An arginine on a strand of the target, a DUF4314 domain-containing protein from a Deltaproteobacteria bacterium, lay where both chains of an antibody Fv met its surface. No affinity was measured, and every structure and binding outcome described here is a prediction.

Target sequence: MIDVSLKGVRCRAAQEIPDIDGTIGAATEGTIAYELEGEGGQLVNVCWDDGTRSLVSSEEIVITDAVTWQ

Starting Fv: VH: QVQLVESGGGLVKPGGSLRLSCAASGFTISDNQMTWIRQAPGQGLEWVSYITLRGGKTYYADSVKGRFTISRDNAKNSLFLQMNSLRVEDTAVYYCARDDVDGSFEVWGQGTTVTVSS VL: DIQMTQSPSSLSASVGDRVTITCRASQSYILELNWYQQKPGKAPKLLIYAISQLASGVPSRFSGSGSGTDFTLTISSLQPEDFATYYCQQQESTSRWTFGQGTRLEIK

Predicted complex (target, then binder):
Amino acid sequence: MIDVSLKGVRCRAAQEIPDIDGTIGAATEGTIAYELEGEGGQLVNVCWDDGTRSLVSSEEIVITDAVTWQ
Amino acid sequence: QVQLVESGGGLVKPGGSLRLSCAASGFTISDNQMTWIRQAPGQGLEWVSYITLRGGKTYYADSVKGRFTISRDNAKNSLFLQMNSLRVEDTAVYYCARDDVDGSFEVWGQGTTVTVSS
Amino acid sequence: DIQMTQSPSSLSASVGDRVTITCRASQSYILELNWYQQKPGKAPKLLIYAISQLASGVPSRFSGSGSGTDFTLTISSLQPEDFATYYCQQQESTSRWTFGQGTRLEIK
Repeated sequence: MIDVSLKGVRCRAAQEIPDIDGTIGAATEGTIAYELEGEGGQLVNVCWDDGTRSLVSSEEIVITDAVTWQ
Repeated sequence: QVQLVESGGGLVKPGGSLRLSCAASGFTISDNQMTWIRQAPGQGLEWVSYITLRGGKTYYADSVKGRFTISRDNAKNSLFLQMNSLRVEDTAVYYCARDDVDGSFEVWGQGTTVTVSS
Repeated sequence: DIQMTQSPSSLSASVGDRVTITCRASQSYILELNWYQQKPGKAPKLLIYAISQLASGVPSRFSGSGSGTDFTLTISSLQPEDFATYYCQQQESTSRWTFGQGTRLEIK
């Protein structure tokens, strides 16, 4: 259920993302904590650089680190 | 290896001030979110303050807000906690810790003891 | 604020016992739930992060589970080095951390 394989990978918001404490602006930078498989698809727990955290869809973010595939 | 070492604790009277230091080695302190956590004698853990990466935002527990200031010095690779208007209930072991992206604290210092007593 | 309540506050157990410690949140609004072990005079040690993920170097007899408001730390077969105090810890989506009050585990 919880997948930590992308822990520590840098990302940014691809669009404005509604969040419980307001809106995460487009291009906001963050770091992936883990991924979670949900009913409607994959969710991503992101720690934003301002210290807040959000559970977002994978379509709402863009990975900005290099990714190594096996 | 990754290490945090606190210093600056001691005995101080109520109303006094104290500055705690936390020296980091094995990683760059400004690239990390950093946190102060305290533990009063015989009590549990209490979050005190944290500072986001690159000296961004600072956050404080209500019990210390307006009295304590968290900061860092990139040249010294060090984190600080300036404690003013100290009260008896501030008596505790103070730990610095590095935040992980998942909100956990895997790297802790050994703590420095602050005693506020008349 | 989300409050974290641990139960029991203390317990006595024997080597080889299965031990379960519970952490209950006052609201179901938890993104992060972590568990720590602390021995007297030492800094806490991370055991479990992200509810169920074992921290590096932690023996597999430790496990974490839970969802919503109820979270559990389990030690499947208690060892002598496991006698300590255990804390749960959460962070809301905002900037606040909350620790449970602790569970002291003593040797019987």

Residues were numbered sequentially along each chain, not by an antibody scheme. At the start, that arginine, target Arg53, was held by heavy-chain CDR-H3 and light-chain CDR-L1 and CDR-L3. Around it, the heavy chain met target Lys7, Thr31, Ala33 and the Asp49–Asp50 loop, while the light chain reached target Val4, Ile20, Asp21, Tyr34 and Asn45. Each round mutated the best design so far, termed the parent sequence, and only predicted improvements were carried forward.

With light-chain Tyr29Ile in round 1, predicted binding came out about equal to that of the parent sequence. The CDR-L1 tyrosine had rested against target Ile20, whereas the smaller isoleucine found no lasting partner. The aromatic contact therefore seemed dispensable, although a new hydrogen bond from light-chain Glu32 to target Tyr34 may have compensated.

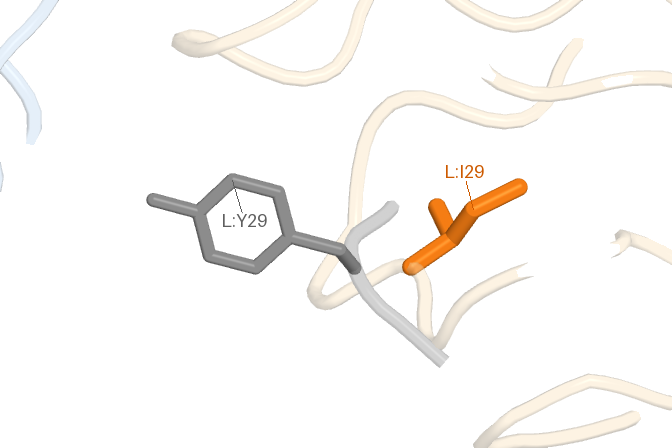
Light-chain Tyr29Ile, with the old binder overlaid on the new pose, the old side chain gray and the new orange; target residues, blue in close-ups, were too distant to draw. In every panel, a dashed line is a polar contact in that particular model; the discussion ignores those that don't recur across predictions.

Predicted binding after heavy-chain Gly103Asn + light-chain Gln53Glu in round 2 was tentatively reduced. The CDR-H3 glycine had grazed target Arg53, and the CDR-L2 glutamine had lain against target Val4. The mutant could not be placed reliably, so contacts could not show whether added bulk or added charge was responsible.

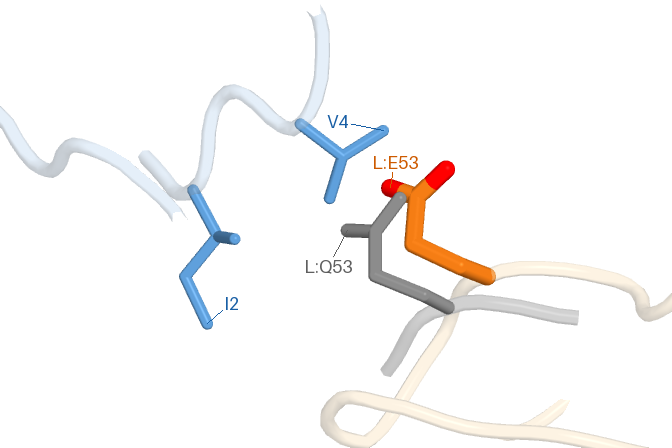
Light-chain Gln53Glu, with target Ile2 and Val4.

With light-chain Ala50Val in place in round 3, the modelled Fv plausibly bound better. Alanine in CDR-L2 had contacted only target Tyr34; valine also reached target Ile2, as did neighbouring light-chain Ile51. The branched side chain probably covered this hydrophobic patch more fully, and it joined the parent sequence.

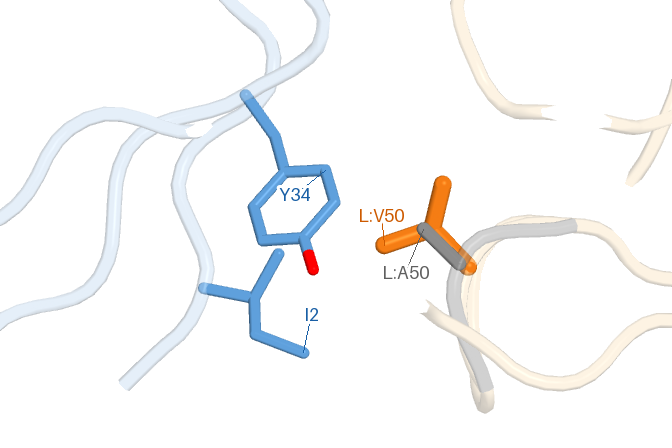
Light-chain Ala50Val, with target Ile2 and Tyr34.

When heavy-chain Asp102Val was made in round 4, predicted binding stayed put. This CDR-H3 position exchanged a salt bridge to target Lys7 for packing against Lys7 and Ala33, and heavy-chain Asp100 also lost its bridge to the lysine. Nonpolar contact, along with new polar contacts elsewhere, may have offset the lost charge pairs.

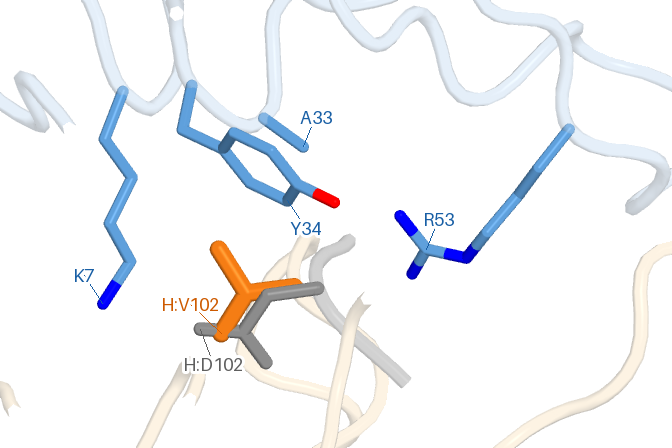
Heavy-chain Asp102Val, with target Lys7, Ala33, Tyr34 and Arg53.

Against the parent sequence, heavy-chain Arg54Tyr + light-chain Thr94Ser likely tied on predicted binding in round 5. The CDR-H2 tyrosine settled against target Asp49, where arginine had made no persistent contact. In CDR-L3, serine, lacking threonine's methyl group, only brushed target Asp21 instead of packing against it. The gain and loss may have cancelled.

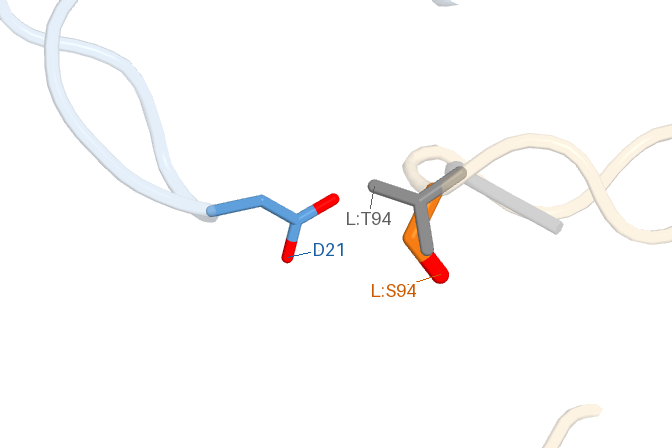
Light-chain Thr94Ser beside target Asp21.

With light-chain Glu32Asp in round 6, computed binding was roughly level with the parent sequence. In that parent, the CDR-L1 glutamate leaned on target Tyr34; the shorter aspartate instead formed a salt bridge with target Arg53. One useful contact had apparently replaced another, and glutamate was retained.

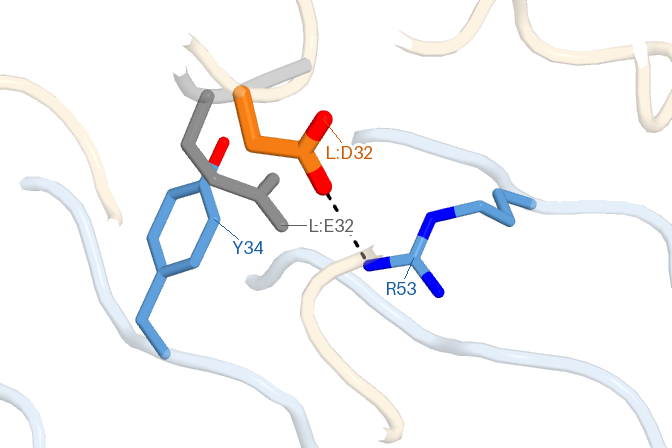
Light-chain Glu32Asp, with target Tyr34 and Arg53.

After light-chain Thr94Pro in round 7, predicted binding was tentatively unchanged. Packing at this position moved from target Asp21 to target Thr52. Together with the serine variant, this suggested that the position tolerated several compact side chains and needed no hydroxyl group.

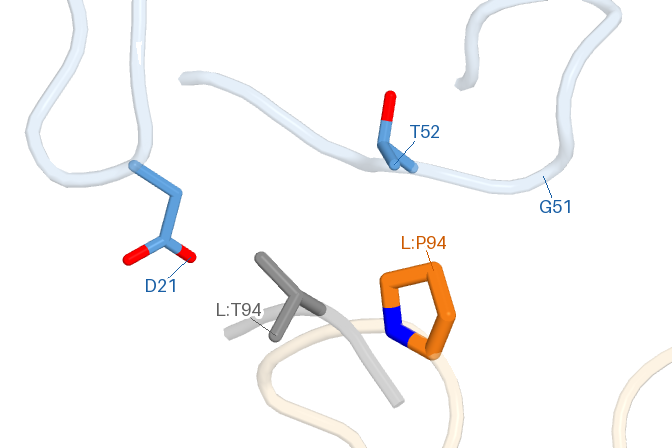
Light-chain Thr94Pro, with target Asp21, Gly51 and Thr52.

Carrying light-chain Val50Ala + light-chain Gln53Asn in round 8, the modelled Fv plausibly bound worse. Alanine kept target Tyr34 but lost Ile2, while the shorter amide gave up target Val4 and scarcely reached Ile2. Light-chain Ile51 also left the patch. The loss was consistent with undoing round 3, although the asparagine may have contributed.

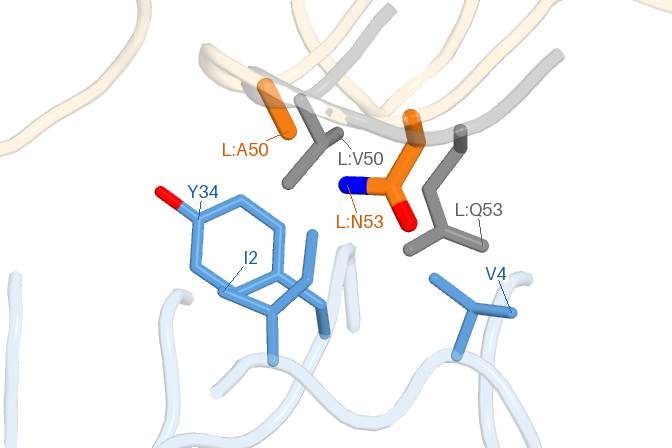
Light-chain Val50Ala + light-chain Gln53Asn, with target Ile2, Val4 and Tyr34.

When heavy-chain Gln33Asn + heavy-chain Gly55Glu + heavy-chain Asp102Val were introduced in round 9, predicted binding went down. Beforehand, the CDR-H1 glutamine had skimmed target Gly51, the CDR-H2 glycine had lacked a stable partner, and the aspartate had paired with target Lys7. No dependable binding geometry emerged for the mutant, leaving the cause unresolved; the valine alone had been neutral.

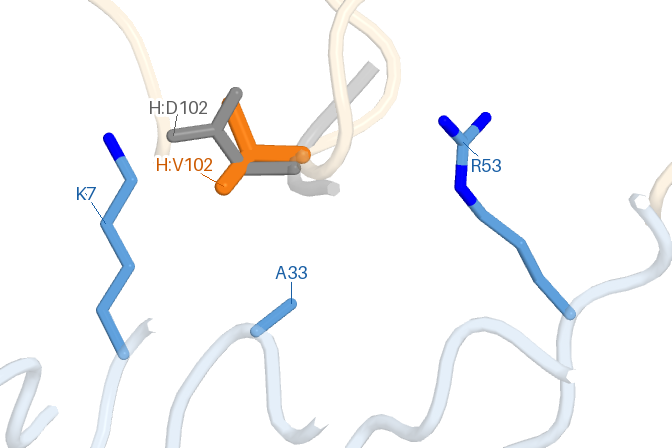
Heavy-chain Asp102Val, with target Lys7, Ala33 and Arg53.

Against the parent sequence, heavy-chain Gln33Asn + heavy-chain Gly55Glu + light-chain Ser95Ala likely won on predicted binding in round 10, and by a wide margin. The mutated residues explained little directly: asparagine traded a glancing contact with target Gly51 for one with Cys47, glutamate engaged nothing steadily, and the CDR-L3 alanine just reached target Gly51, where serine had had no lasting contact.

Elsewhere, heavy-chain Thr52 gained a hydrogen bond to the target Asp49 backbone, and heavy-chain Asp99 a salt bridge to target Arg53. Heavy-chain Asp100 gained a backbone hydrogen bond to target Lys7 while losing its earlier links to Lys7 and Arg53. The benefit may thus have come from resettled loops. All three mutations were carried forward, with none individually credited.

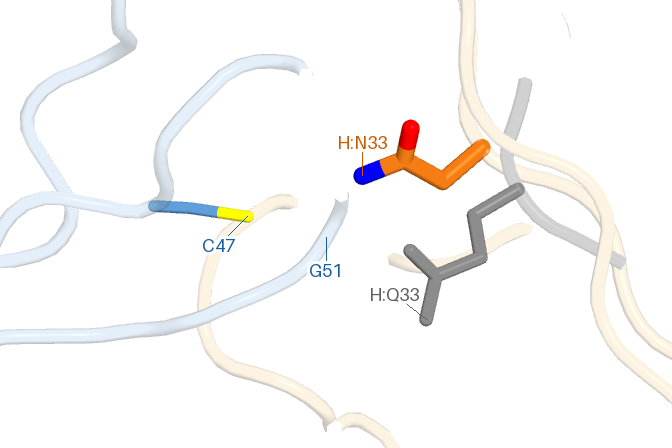
Heavy-chain Gln33Asn, with target Cys47 and Gly51.

With heavy-chain Asp102Val + light-chain Leu31Tyr in round 11, predicted binding about matched the parent sequence. Valine again replaced the salt bridge with packing against target Lys7 and Ala33, and the CDR-L1 tyrosine, like leucine, only grazed target Tyr34. This variant contained every round 9 mutation, which suggested that the earlier loss depended on the surrounding sequence.

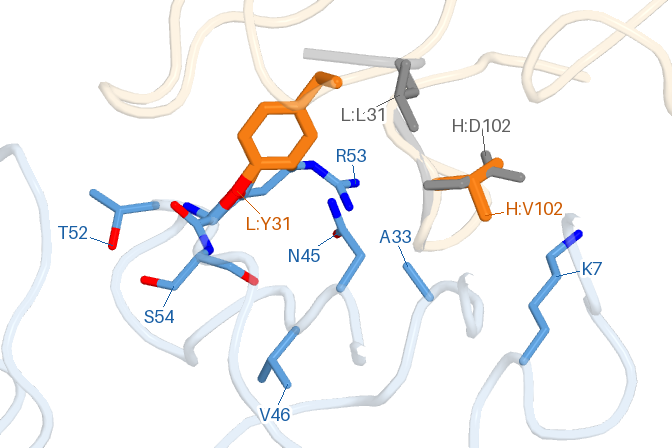
Heavy-chain Asp102Val + light-chain Leu31Tyr, with target residues including Lys7, Ala33, Asn45 and Arg53.

Predicted binding after heavy-chain Ile29Phe + light-chain Glu32Asp in round 12 was tentatively improved, and both mutations were kept. Aspartate preserved glutamate's packing against target Tyr34 and its salt bridge to target Arg53, and added a hydrogen bond to Tyr34. Neither residue at the CDR-H1 position made sustained target contact. The shorter acid may have fitted this parent better, but given its tie in round 6, an indirect effect of phenylalanine was also possible.

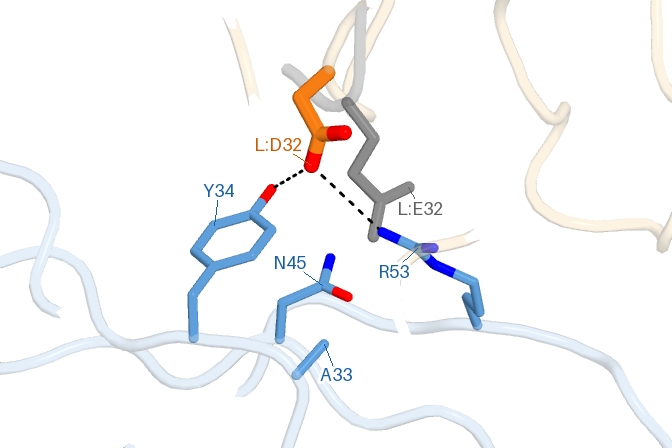
Light-chain Glu32Asp, with target Ala33, Tyr34, Asn45 and Arg53.

With heavy-chain Val101Asp + light-chain Leu31Glu + light-chain Gln91Glu in place in round 13, the modelled Fv plausibly bound far worse. The CDR-H3 aspartate lost valine's packing against target Thr31 and Ala33, and light-chain Glu31 left target Arg53 for faint contacts with Leu36 and Leu55. Light-chain Glu91 formed a salt bridge to that arginine but gave up glutamine's hydrogen bond to the target Gly51 backbone. The Fv shifted, and CDR-H2 lost hydrogen bonds to the target loop. Crowding acids around one arginine probably cost more in repulsion and desolvation than charge pairing returned.

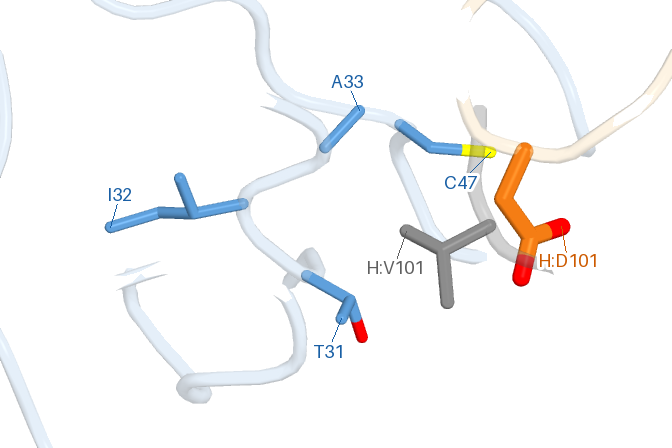
Heavy-chain Val101Asp, with target Thr31, Ile32, Ala33 and Cys47.

When heavy-chain Tyr50Phe + heavy-chain Asp99Asn + light-chain Leu31Met were made in round 14, computed binding held steady. Phenylalanine kept the CDR-H2 ring against target Gly51, and asparagine lost only a marginal contact with target Cys47. Methionine still lay along target Arg53 and added a backbone hydrogen bond to Tyr34. CDR-H3 gains at target Lys7 and Cys47 may have balanced CDR-H2 losses at target Asp49.

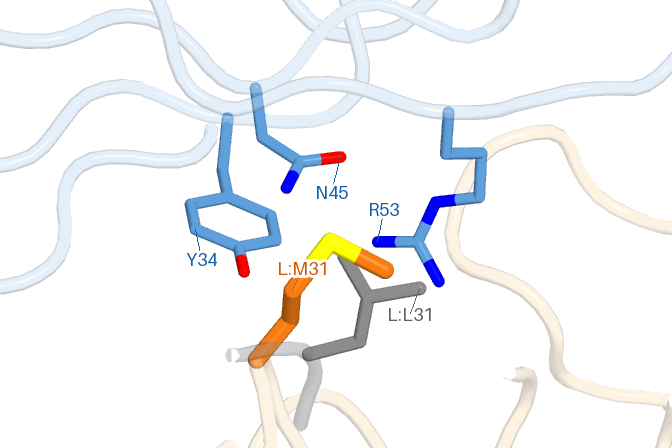
Light-chain Leu31Met, with target Tyr34, Asn45 and Arg53.

Against the parent sequence, heavy-chain Asp99Asn + light-chain Ser93Pro likely lost on predicted binding in round 15. Asparagine again had no stable partner. The CDR-L3 proline kept the backbone hydrogen bond with target Arg53 and met target Ile20, but could not replace serine's hydrogen bond to target Asp21. Because the asparagine had been tolerated in round 14, proline was the likelier cause, though it was never tested alone.

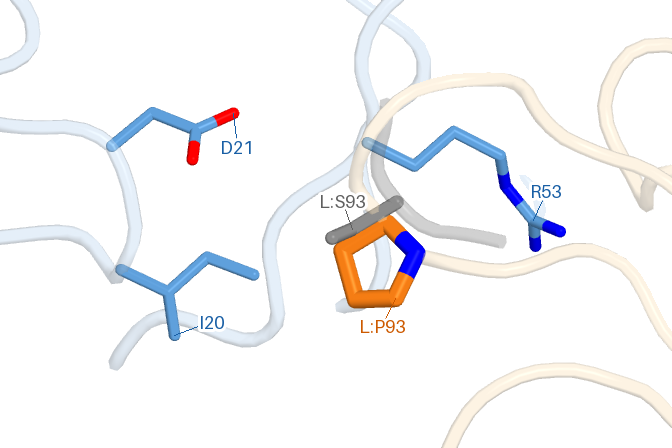
Light-chain Ser93Pro, with target Ile20, Asp21 and Arg53.

With heavy-chain Thr52Tyr + heavy-chain Leu53Lys in round 16, predicted binding came out far weaker than for the parent sequence. Threonine had hydrogen-bonded to the target Asp49 backbone and rested on Asp50, with leucine against Asp49. Neither replacement held the target, the Fv moved, and light-chain Asp32 lost its salt bridge to target Arg53. The larger residues probably fitted this loop poorly, despite lysine's complementary charge.

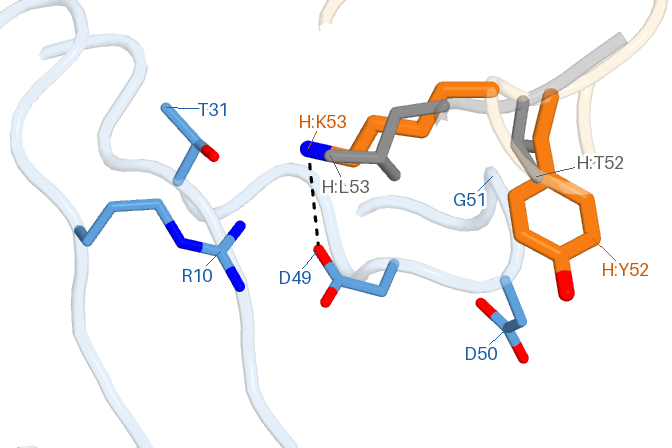
Heavy-chain Thr52Tyr + heavy-chain Leu53Lys, with target Arg10, Thr31, Asp49, Asp50 and Gly51.

After heavy-chain Val101Ala + light-chain Asp32Phe in round 17, predicted binding was tentatively reduced. Alanine still contacted target Thr31 and Ala33 and added a backbone hydrogen bond to target Arg53. Phenylalanine lay against target Tyr34, Asn45 and Arg53 but forfeited aspartate's hydrogen bond and salt bridge. Those polar losses offered one explanation, although alanine's smaller surface could also have mattered.

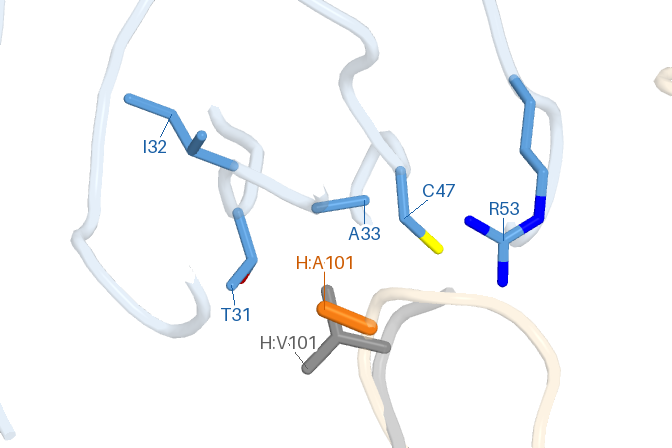
Heavy-chain Val101Ala, with target Thr31, Ile32, Ala33, Cys47 and Arg53.

Carrying heavy-chain Lys57Ala in round 18, the modelled Fv plausibly bound as well as before. Alanine in CDR-H2 sat against target Asp50, which lysine had only skimmed, so the positive charge seemed unnecessary. Target Arg53 meanwhile switched its salt bridge from light-chain Asp32 to heavy-chain Asp99.

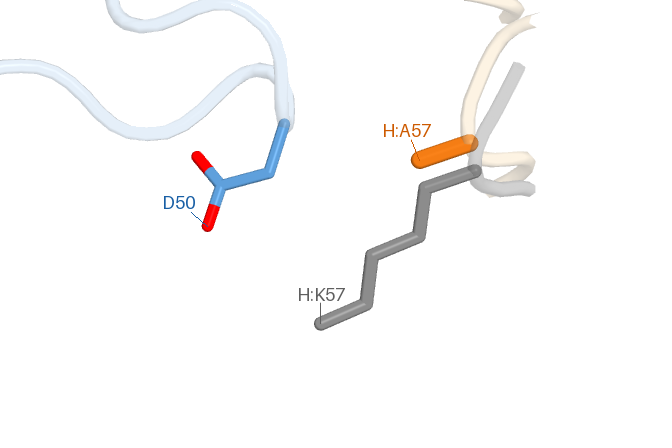
Heavy-chain Lys57Ala beside target Asp50.

The best design overall was that of round 12, with a confidently modelled interface and predicted binding far stronger than at the start. It carried heavy-chain Ile29Phe + Gln33Asn + Gly55Glu and light-chain Glu32Asp + Ala50Val + Ser95Ala.

Final Fv: VH: QVQLVESGGGLVKPGGSLRLSCAASGFTFSDNNMTWIRQAPGQGLEWVSYITLREGKTYYADSVKGRFTISRDNAKNSLFLQMNSLRVEDTAVYYCARDDVDGSFEVWGQGTTVTVSS VL: DIQMTQSPSSLSASVGDRVTITCRASQSYILDLNWYQQKPGKAPKLLIYVISQLASGVPSRFSGSGSGTDFTLTISSLQPEDFATYYCQQQESTARWTFGQGTRLEIK

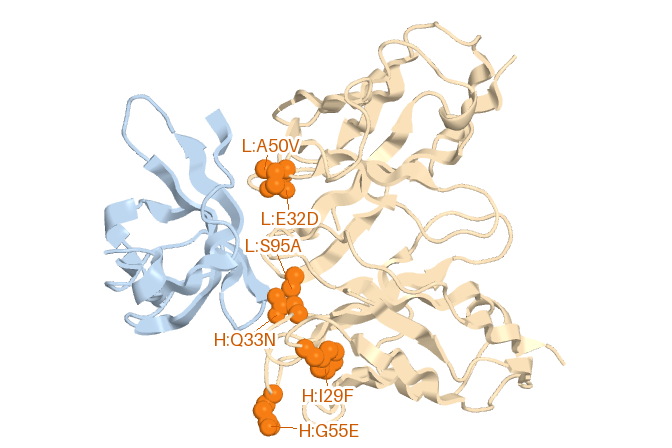
The whole final complex, with the target pale blue, the binder pale orange and side chains differing from the start as orange spheres.

Around target Arg53, the predictions favored mixed chemistry: a short acid at light-chain 32 that also engaged target Tyr34, an uncharged residue at light-chain 31, and neutral hydrogen-bonding partners in light-chain Gln91 and Ser93, the latter also reaching target Asp21. They favored compact hydrophobic residues on the adjoining strands, with heavy-chain Val101 on target Thr31 and Ala33 and light-chain Val50 on target Ile2 and Tyr34; only the latter gave a predicted gain in isolation. Nearby, light-chain Gln53 covered target Val4. Along target Asp49–Gly51, they favored small, polar heavy-chain Thr52 and nonpolar Leu53, supported by the rings of heavy-chain Tyr50 and Tyr59. Heavy-chain Asn33 and Glu55 with light-chain Ala95 were favored as a set, despite little direct contact.

Heavy-chain 57 and light-chain 94 tolerated change, as heavy-chain 102 usually did. The predictions disfavored combinations that crowded acids around target Arg53, put larger residues at heavy-chain 52 and 53, trimmed the CDR-L2 side chains, or removed the polar groups at light-chain 32 or 93.